# Nanobody mutations against the terminase small subunit

Target, the terminase small subunit: MKKTDTKIKNAQKERELIKKDLIEQLNKKGAIQQFYISLVDDYLSLWDMKNALIEDIELRGVSIEWNNGGGQQGRKKNDSIAELNKTNAQMLKILSELGLRGADIKAVEEDEEL

Starting nanobody, numbered sequentially along the chain: EVQLVESGGGLVQAGGSLRLSCAASGSVSEMVISRWYRQAPGKQRELVASIGSDGSTNYVDSVKGRFTISRDNAENTLYLQMNSLKPEDTAVYYCWDIIEGYRTRIYWGQGTQVTVSS

Here is the predicted structure of the unmutated complex.
């Protein structure tokens, strides 16, 4: 209970740090437009989903039992594994659309004026 | 829904002072980046001052030393203190904010007129 509350607070702090960093990077490159701000929110929504999928895999494992109730049963991959991979791929695509890959970020910092 | 309401504009003689306010109302969690813009008649809207997520401030050269941007996060209010006003400061002043709520969005105020008489 108390450890779960601390974990939620720490995740919320990390989430806010990521959001503000992304917005500040867009600000530095002069790319503050509503479209890009909306993509930052989408990225954080996927970040939330990614963490939920990781938690499910930790709890249920990578292989789970199934039973259709009609006498068939077996083991299958946890569906969260495939969804995690898709979520991670979409997060990387959003970073690319924002121009915030490593090379793009380095170029912006070199051109920054104080 | 979030609304930005500017106040504090008006007519002032050269050398005088005005303080503009921009209050955010509605479901506001935090003002992230805040800016003041101005638009003089016949000219393009230009950035005057900004305050970033870390509280750092920036000003256009023509107002440095005369204008001060500040923000009260507890009251969700952005300010512009304008001192030593000049006729060339005459413009409609707009606040602009990136605000967290249910979604993060960019908002513009409707503008407040500042007129500096010589």
């Amino acid at each position: 209970m108390k450890k779960t509350d601390t974990k939620i607070k720490n995740a919320q702090k990390e989430r806010e740090l990521i959001k503000k960093d992304l917005i500040e990077q867009l600000n530095k490159k002069g790319a503050i437009q509503q479209f890009y701000i909306s993509l930052v929110d989408d990225y954080l929504s996927l970040w939330d989903m990614k963490n939920a999928l990781i938690e499910d895999i930790e709890l249920r494992g990578v292989s789970i039992e199934w039973n259709n109730g009609g006498g068939q049963q077996g083991r299958k991959k946890n569906d969260s594994i495939a969804e995690l991979n898709k979520t991670n791929a979409q997060m990387l695509k959003i970073l690319s659309e924002l121009g915030l890959r490593g090379a793009d970020i380095k170029a912006v910092e070199e051109d920054e004026e104080l | 829904e979030v609304q930005l309401v500017e106040s504090g504009g008006g007519l002032v003689q050269a050398g005088g002072s005005l303080r503009l306010s921009c209050a955010a109302s509605g479901s506001v969690s935090e003002m992230v980046i805040s800016r003041w813009y101005r638009q003089a008649p016949g000219k393009q809207r230009e950035l005057v001052a900004s305050i970033g997520s870390d509280g750092s401030t920036n000003y256009v050269d023509s107002v440095k030393g005369r204008f001060t941007i500040s923000r009260d996060n507890a009251e969700n209010t952005l300010y512009l203190q304008m001192n030593s006003l000049k006729p060339e400061d005459t413009a409609v002043y707009y606040c602009w904010d990136i605000i967290e709520g249910y979604r993060t969005r960019i908002y513009w105020g409707q503008g407040t007129q500042v007129t500096v008489s010589s």

All structures and effects described here were computed, and none was confirmed by experiment.

Trial 1. R105S and I106L, both in CDR3, made predicted affinity fall sharply. Binder Arg105 had rested against target Gln34, while binder Ile106 had packed against target Gln33 and Ile37 and made a backbone hydrogen bond with Gln34. The variant could not be placed reliably, and the two mutations' effects could not be separated.

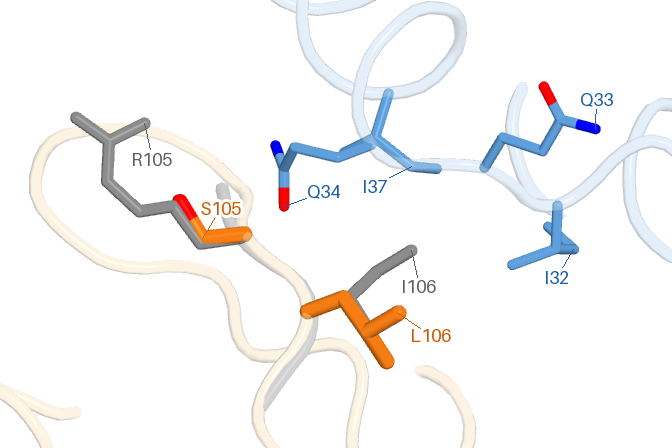
R105S and I106L overlaid on the earlier pose, with old side chains gray, new ones orange, and target Ile32, Gln33, Gln34 and Ile37 blue. Throughout, dashed lines are the polar contacts of just the one model drawn; the text counts only contacts that most of the models share.

Trial 2. I106T alone was predicted to bind more weakly. Threonine keeps isoleucine's branching but is shorter and carries a hydroxyl, so it probably offered less nonpolar surface to target Ile37. Its actual contacts were uncertain.

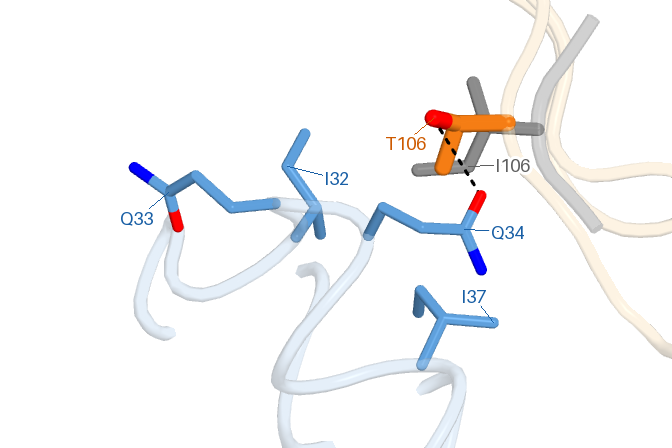
I106T beside target Ile32, Gln33, Gln34 and Ile37.

Trial 3. W96Y, in CDR3, underperformed in silico. Like the tryptophan, the tyrosine packed against target Ile32, a loop residue, and it added a hydrogen bond to that residue's backbone. Binder Arg35 also gained contact with Ile32, while binder Arg105 lost its packing against target Gln34. These mixed changes did not clearly explain the decline.

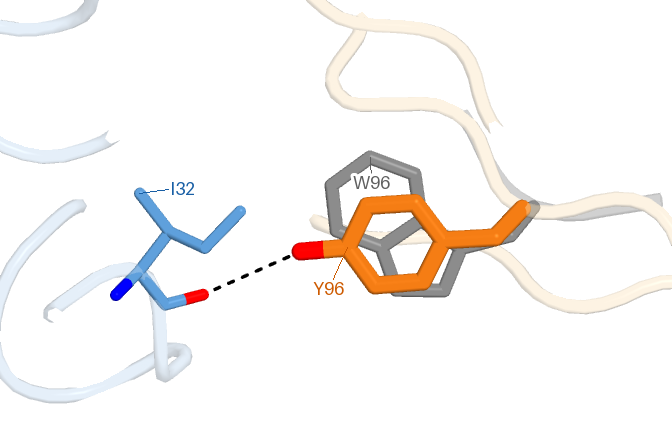
W96Y beside target Ile32.

Trial 4. I98W with T104H was expected to give a much weaker binder. In CDR3, Ile98 had packed against target Ile23 and Ile32. Binder Thr104 had hydrogen-bonded to target Lys19 and Asp41, made backbone hydrogen bonds with Gln34 and Asp41, and touched Ile37. No dependable binding arrangement emerged, perhaps because two rings crowded these sites.

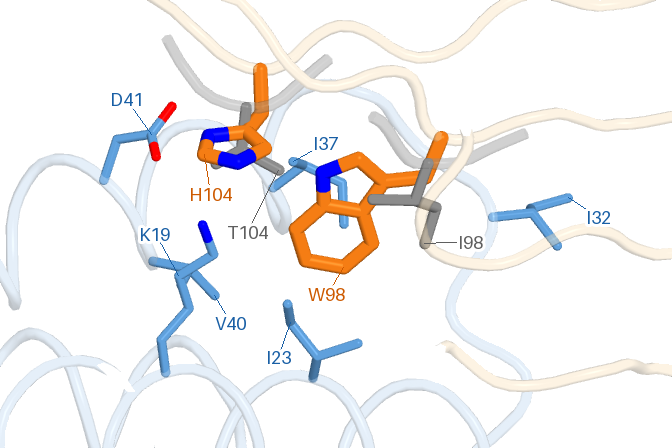
I98W and T104H among target Lys19, Ile23, Ile32, Ile37 and Asp41.

Trial 5. T104Y on its own was predicted to be very harmful. The complex became uncertain, but threonine's shape suggested a reason: its hydroxyl sits close to the backbone, where it could reach target Lys19 and Asp41 while CDR3 stayed against the surface. Tyrosine holds its hydroxyl much farther out.

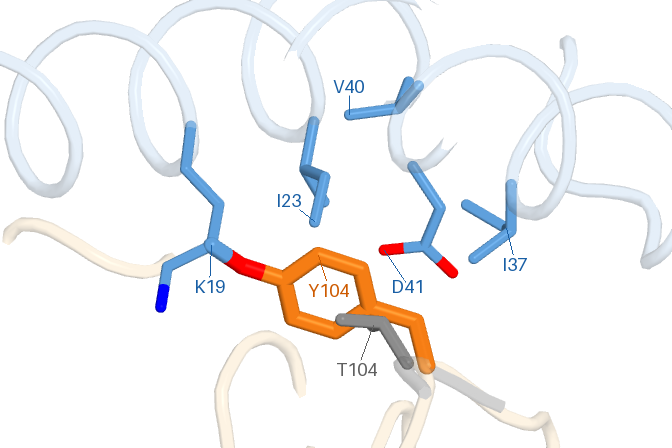
T104Y among target Lys19, Ile23, Ile37, Val40 and Asp41.

Trial 6. With E30V, T104H and R105W, predicted affinity fell steeply. Valine could not keep the salt bridge from CDR1 Glu30 to target Lys20, and two rings replaced the CDR3 side chains near target Asp41 and Gln34. The binder's position was unresolved; trial 5 made the loss of Thr104 a plausible contributor.

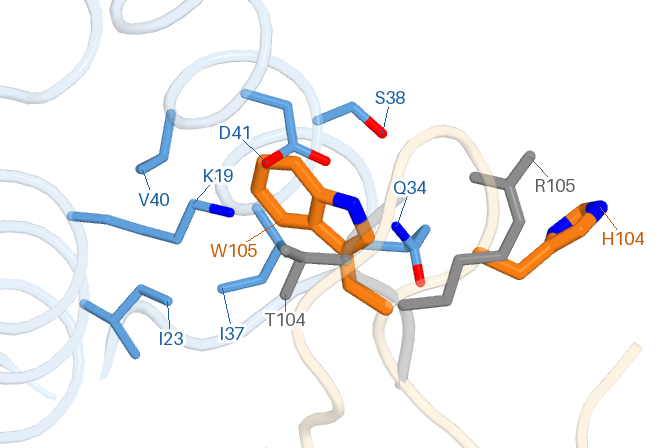
T104H and R105W overlaid on the earlier pose, near target Lys19, Gln34, Ile37 and Asp41.

Trial 7. R35L, E100D and I106T together underperformed badly in silico. Leucine could not supply the hydrogen bond from CDR1 Arg35 to target Asn27, and aspartate shortened the CDR3 side chain that had paired with target Lys19. The new contacts could not be established, though I106T had already been unfavorable alone.

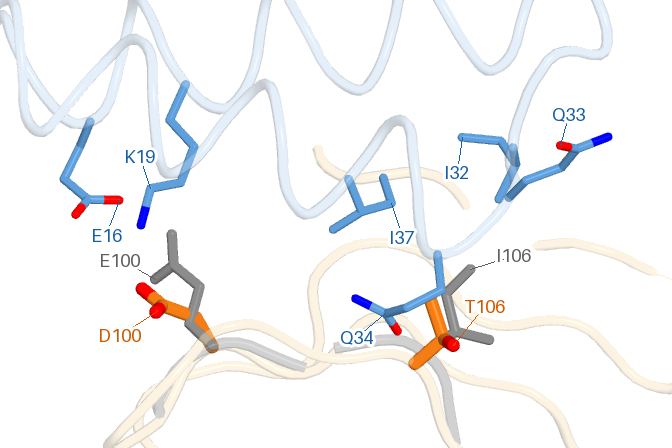
E100D and I106T overlaid on the earlier pose, near target Glu16, Lys19, Gln33 and Ile37.

Trial 8. The variant carrying I33K, R103Q and T104Y was predicted to bind far more weakly. It put a charge where CDR1 Ile33 had packed against target Ile23 and Asn27, and removed the charge through which CDR3 Arg103 had paired with target Asp41 and Asp42. No clear pose emerged, and T104Y alone might have accounted for that.

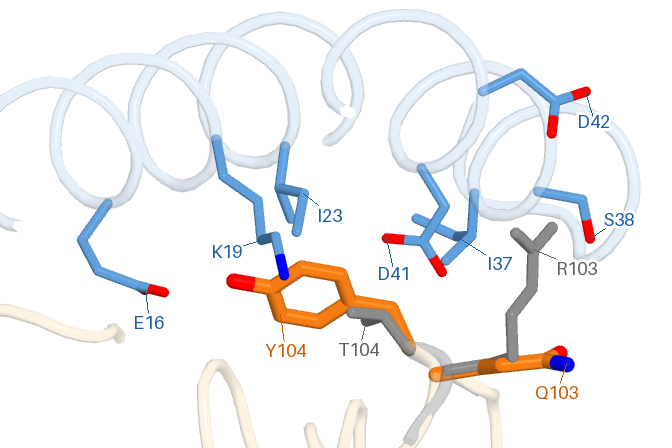
R103Q and T104Y overlaid on the earlier pose, near target Lys19, Ile37, Asp41 and Asp42.

Trial 9. R35F, S53R and R105E were jointly predicted to be very harmful. Phenylalanine lacked the hydrogen-bond donors that binder Arg35 had offered target Asn27, and glutamate reversed the charge beside target Gln34. CDR2 Ser53 had only grazed target Glu24; whether arginine could pair with that acid was unclear because the binder had no settled position.

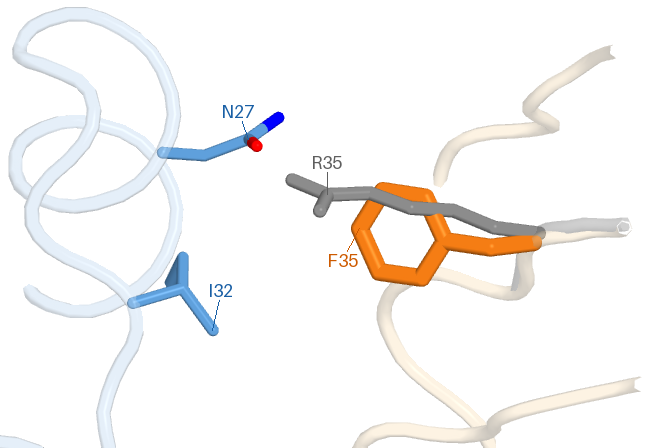
R35F overlaid on the earlier pose, beside target Asn27 and Ile32.

Trial 10. S53P, T104S and R105Q brought a large fall in predicted affinity. Serine kept the hydroxyl of binder Thr104 but lacked the methyl group that may have aided packing against target Ile37. Proline could also have distorted CDR2. Without a trustworthy complex or separate variants, the cause stayed open.

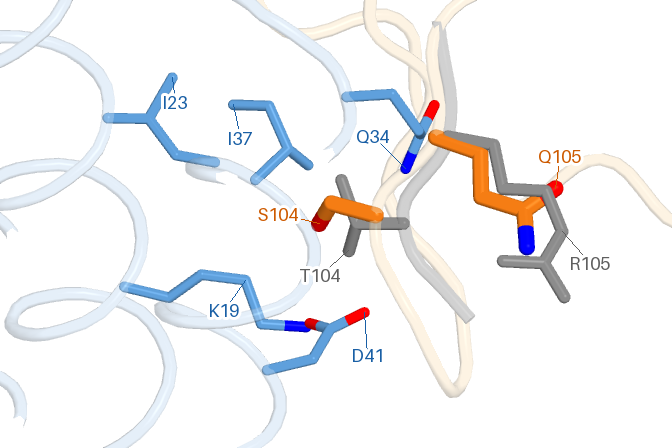
T104S and R105Q overlaid on the earlier pose, near target Lys19, Gln34, Ile37 and Asp41.

Trial 11. R103T with I106L was expected to make a far weaker binder. Threonine had neither the reach nor the charge for the salt bridges from binder Arg103 to target Asp41 and Asp42, while leucine moved the branch point beside target Ile37. Either change could have contributed, and the binding geometry was left undefined.

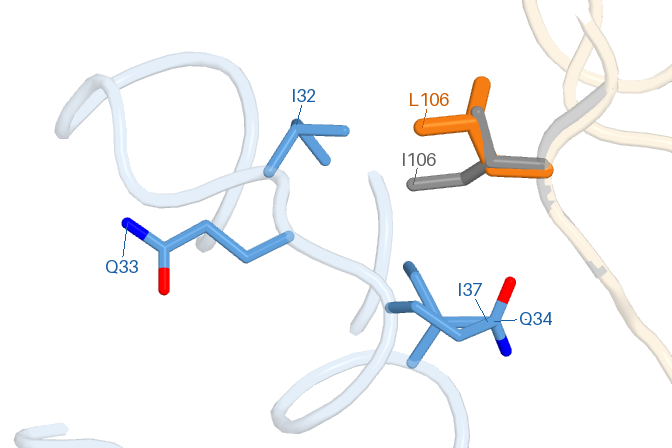
I106L overlaid on the earlier pose, beside target Ile32, Gln33, Gln34 and Ile37.

Trial 12. R105K and I106N underperformed by a wide margin in silico. Lysine preserved the positive charge near target Gln34, whereas asparagine put a polar amide where isoleucine had met target Ile37. The latter seemed the likelier problem given trial 2, although the modelled complex was too uncertain to show it.

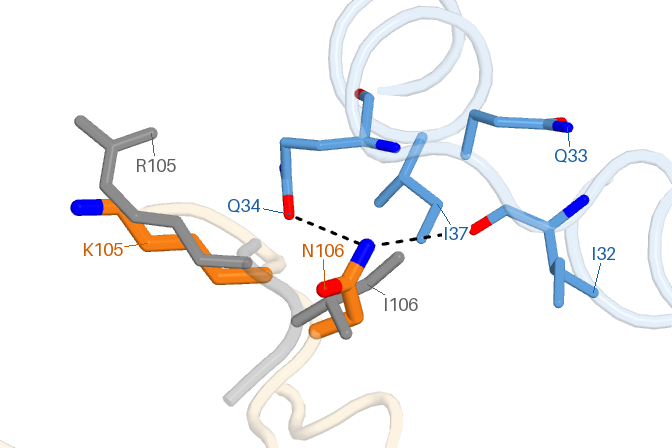
R105K and I106N beside target Ile32, Gln33, Gln34 and Ile37.

Trial 13. After R35T, R103W and T104N, the nanobody was predicted to bind much more weakly. The original side chains had supplied hydrogen bonds or salt bridges to target Lys19, Asn27, Asp41 and Asp42. Disturbing so much polar pairing at once may have been why no convincing fit was found.

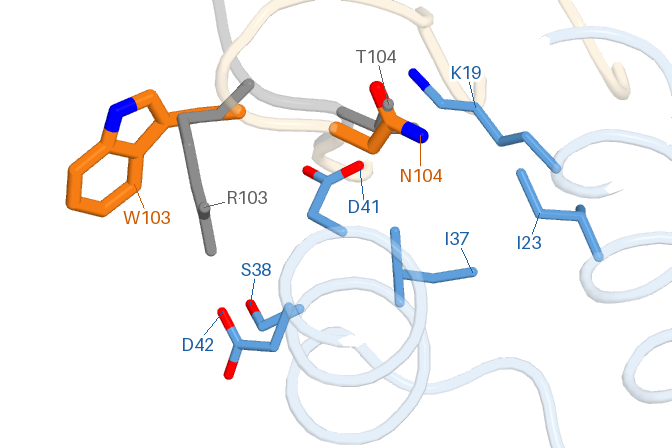
R103W and T104N overlaid on the earlier pose, near target Lys19, Ile37, Asp41 and Asp42.

Trial 14. I98F alone sent predicted affinity down sharply. Isoleucine had contacted target Ile23 and Ile32, and the variant could not be positioned with confidence. Since phenylalanine is also hydrophobic, size and shape probably mattered here, a reading consistent with the tryptophan in trial 4.

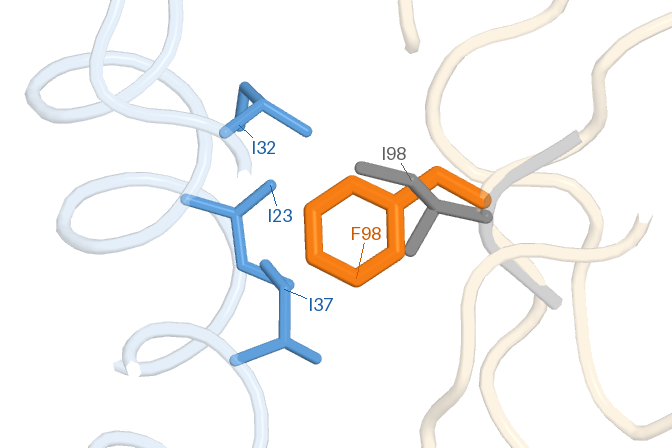
I98F overlaid on the earlier pose, beside target Ile23, Ile32 and Ile37.

Trial 15. S29T with S53T outperformed the starting nanobody in silico and became the working design. Where binder Ser53 had only brushed target Glu24, Thr53 hydrogen-bonded to it and packed against it. The added methyl may have helped orient the hydroxyl. CDR1 position 29 made no steady target contact before or after, so the contacts pointed toward S53T, although neither mutation was tested alone.

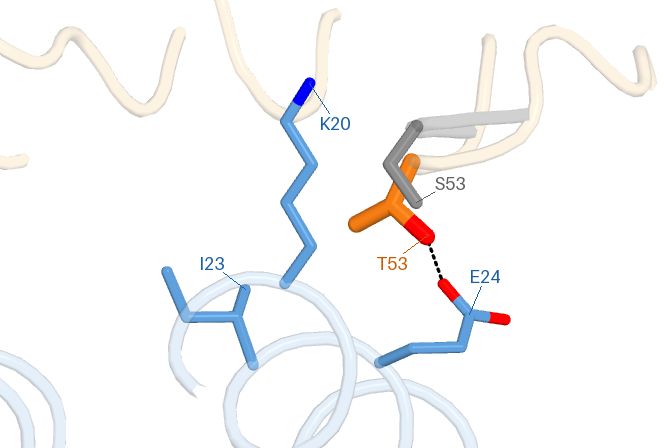
S53T beside target Lys20, Ile23 and Glu24.

Trial 16. G52S, in CDR2, was predicted to be helpful and joined the working design. Glycine had made marginal contact with target Glu24, and serine lightly touched both Glu24 and Asn27. Such faint contacts did not explain the gain; a less flexible loop was one possibility.

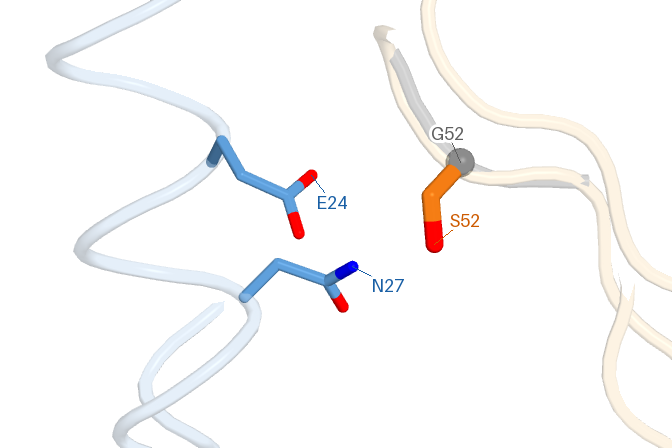
G52S beside target Glu24 and Asn27.

Trial 17. S52N, E100W and I106H made predicted affinity fall far below that of the working design. Tryptophan could not form the salt bridge from binder Glu100 to target Lys19. Histidine replaced an isoleucine that now packed against target Ile32, Gln33, Gln34 and Ile37, and asparagine added bulk near target Glu24. The resulting pose was unreliable, and no single cause could be assigned.

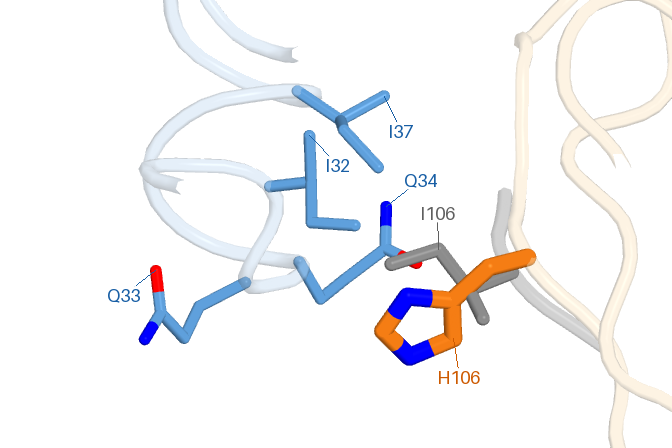
I106H beside target Ile32, Gln33, Gln34 and Ile37.

Trial 18. T53K and I106D were expected to yield a much weaker binder. Lysine replaced the short hydroxyl side chain that had engaged target Glu24, and aspartate introduced a charge near target Ile32 and Ile37. Burying that charge would probably be costly, but the variant's contacts could not be determined.

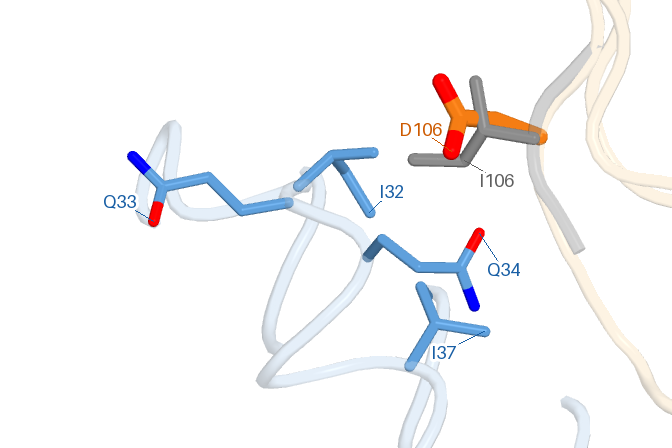
I106D overlaid on the earlier pose, beside target Ile32, Gln33, Gln34 and Ile37.

Trial 19. With E30R, V32Y and the reversion S52G, the nanobody was predicted to bind more tightly, and all three were kept. In CDR1, Glu30 had paired with target Lys20 while lying near the like-charged Glu16. Arg30 reversed that arrangement, packing against Glu16 and forming a salt bridge with it while lying near Lys20. Binder Val32 had touched only target Ile23, whereas Tyr32 lay against Lys19, Lys20 and Ile23 and hydrogen-bonded to Glu16. Binder Gly52 gave up the faint contact with target Asn27. Elsewhere, binder Thr53 shifted its packing from target Glu24 to Lys20 and Ile23, and binder Ile98 gained contact with target Ile37. Broader coverage of the target helix plausibly drove the gain, but no mutation was isolated.

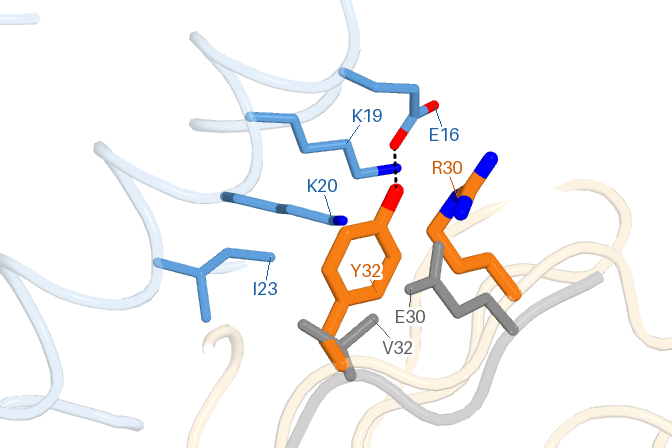
E30R and V32Y beside target Glu16, Lys19, Lys20 and Ile23.

Trial 19 gave the best design overall, which carried S29T, E30R, V32Y and S53T and far outperformed the starting nanobody in silico, with a confidently predicted interface.

Final nanobody: EVQLVESGGGLVQAGGSLRLSCAASGSVTRMYISRWYRQAPGKQRELVASIGTDGSTNYVDSVKGRFTISRDNAENTLYLQMNSLKPEDTAVYYCWDIIEGYRTRIYWGQGTQVTVSS

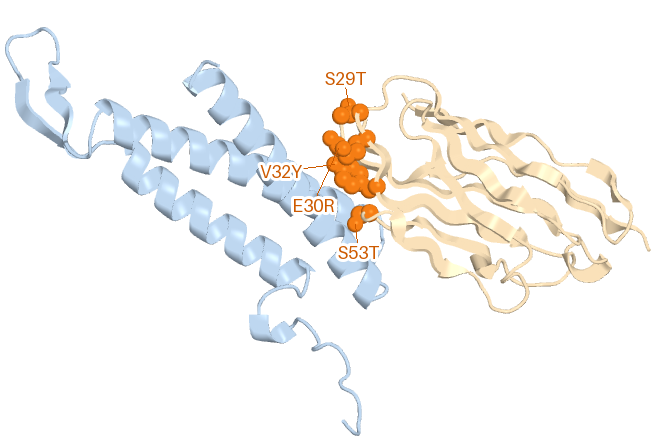
The final complex, with the target pale blue, the binder pale orange, and side chains that differ from the start as orange spheres.

The predictions favored a CDR3 with compact, branched hydrophobic side chains at Ile98 and Ile106, facing target Ile32 and Ile37, and tryptophan over tyrosine at position 96. Its polar contacts came from the small hydroxyl-bearing Thr104, linking target Lys19 and Asp41, the acidic Glu100, opposite target Lys19, and the long, basic Arg103, opposite target Asp41 and Asp42. Single mutations argued against an aromatic ring at binder position 98 or 104 and a smaller polar residue at 106. Binder Ile33, Arg35, Glu100, Arg103 and Arg105 were changed only in combinations, all unfavorable, so the case for keeping each was less direct.

The predicted gains came from CDR1 and CDR2, along the helical target surface from Glu16 to Asn27. There, the favored design had a small hydroxyl side chain, Thr53, for target Glu24, and combined a basic Arg30 for target Glu16 with an aromatic Tyr32 that could both cover the helix and hydrogen-bond to it.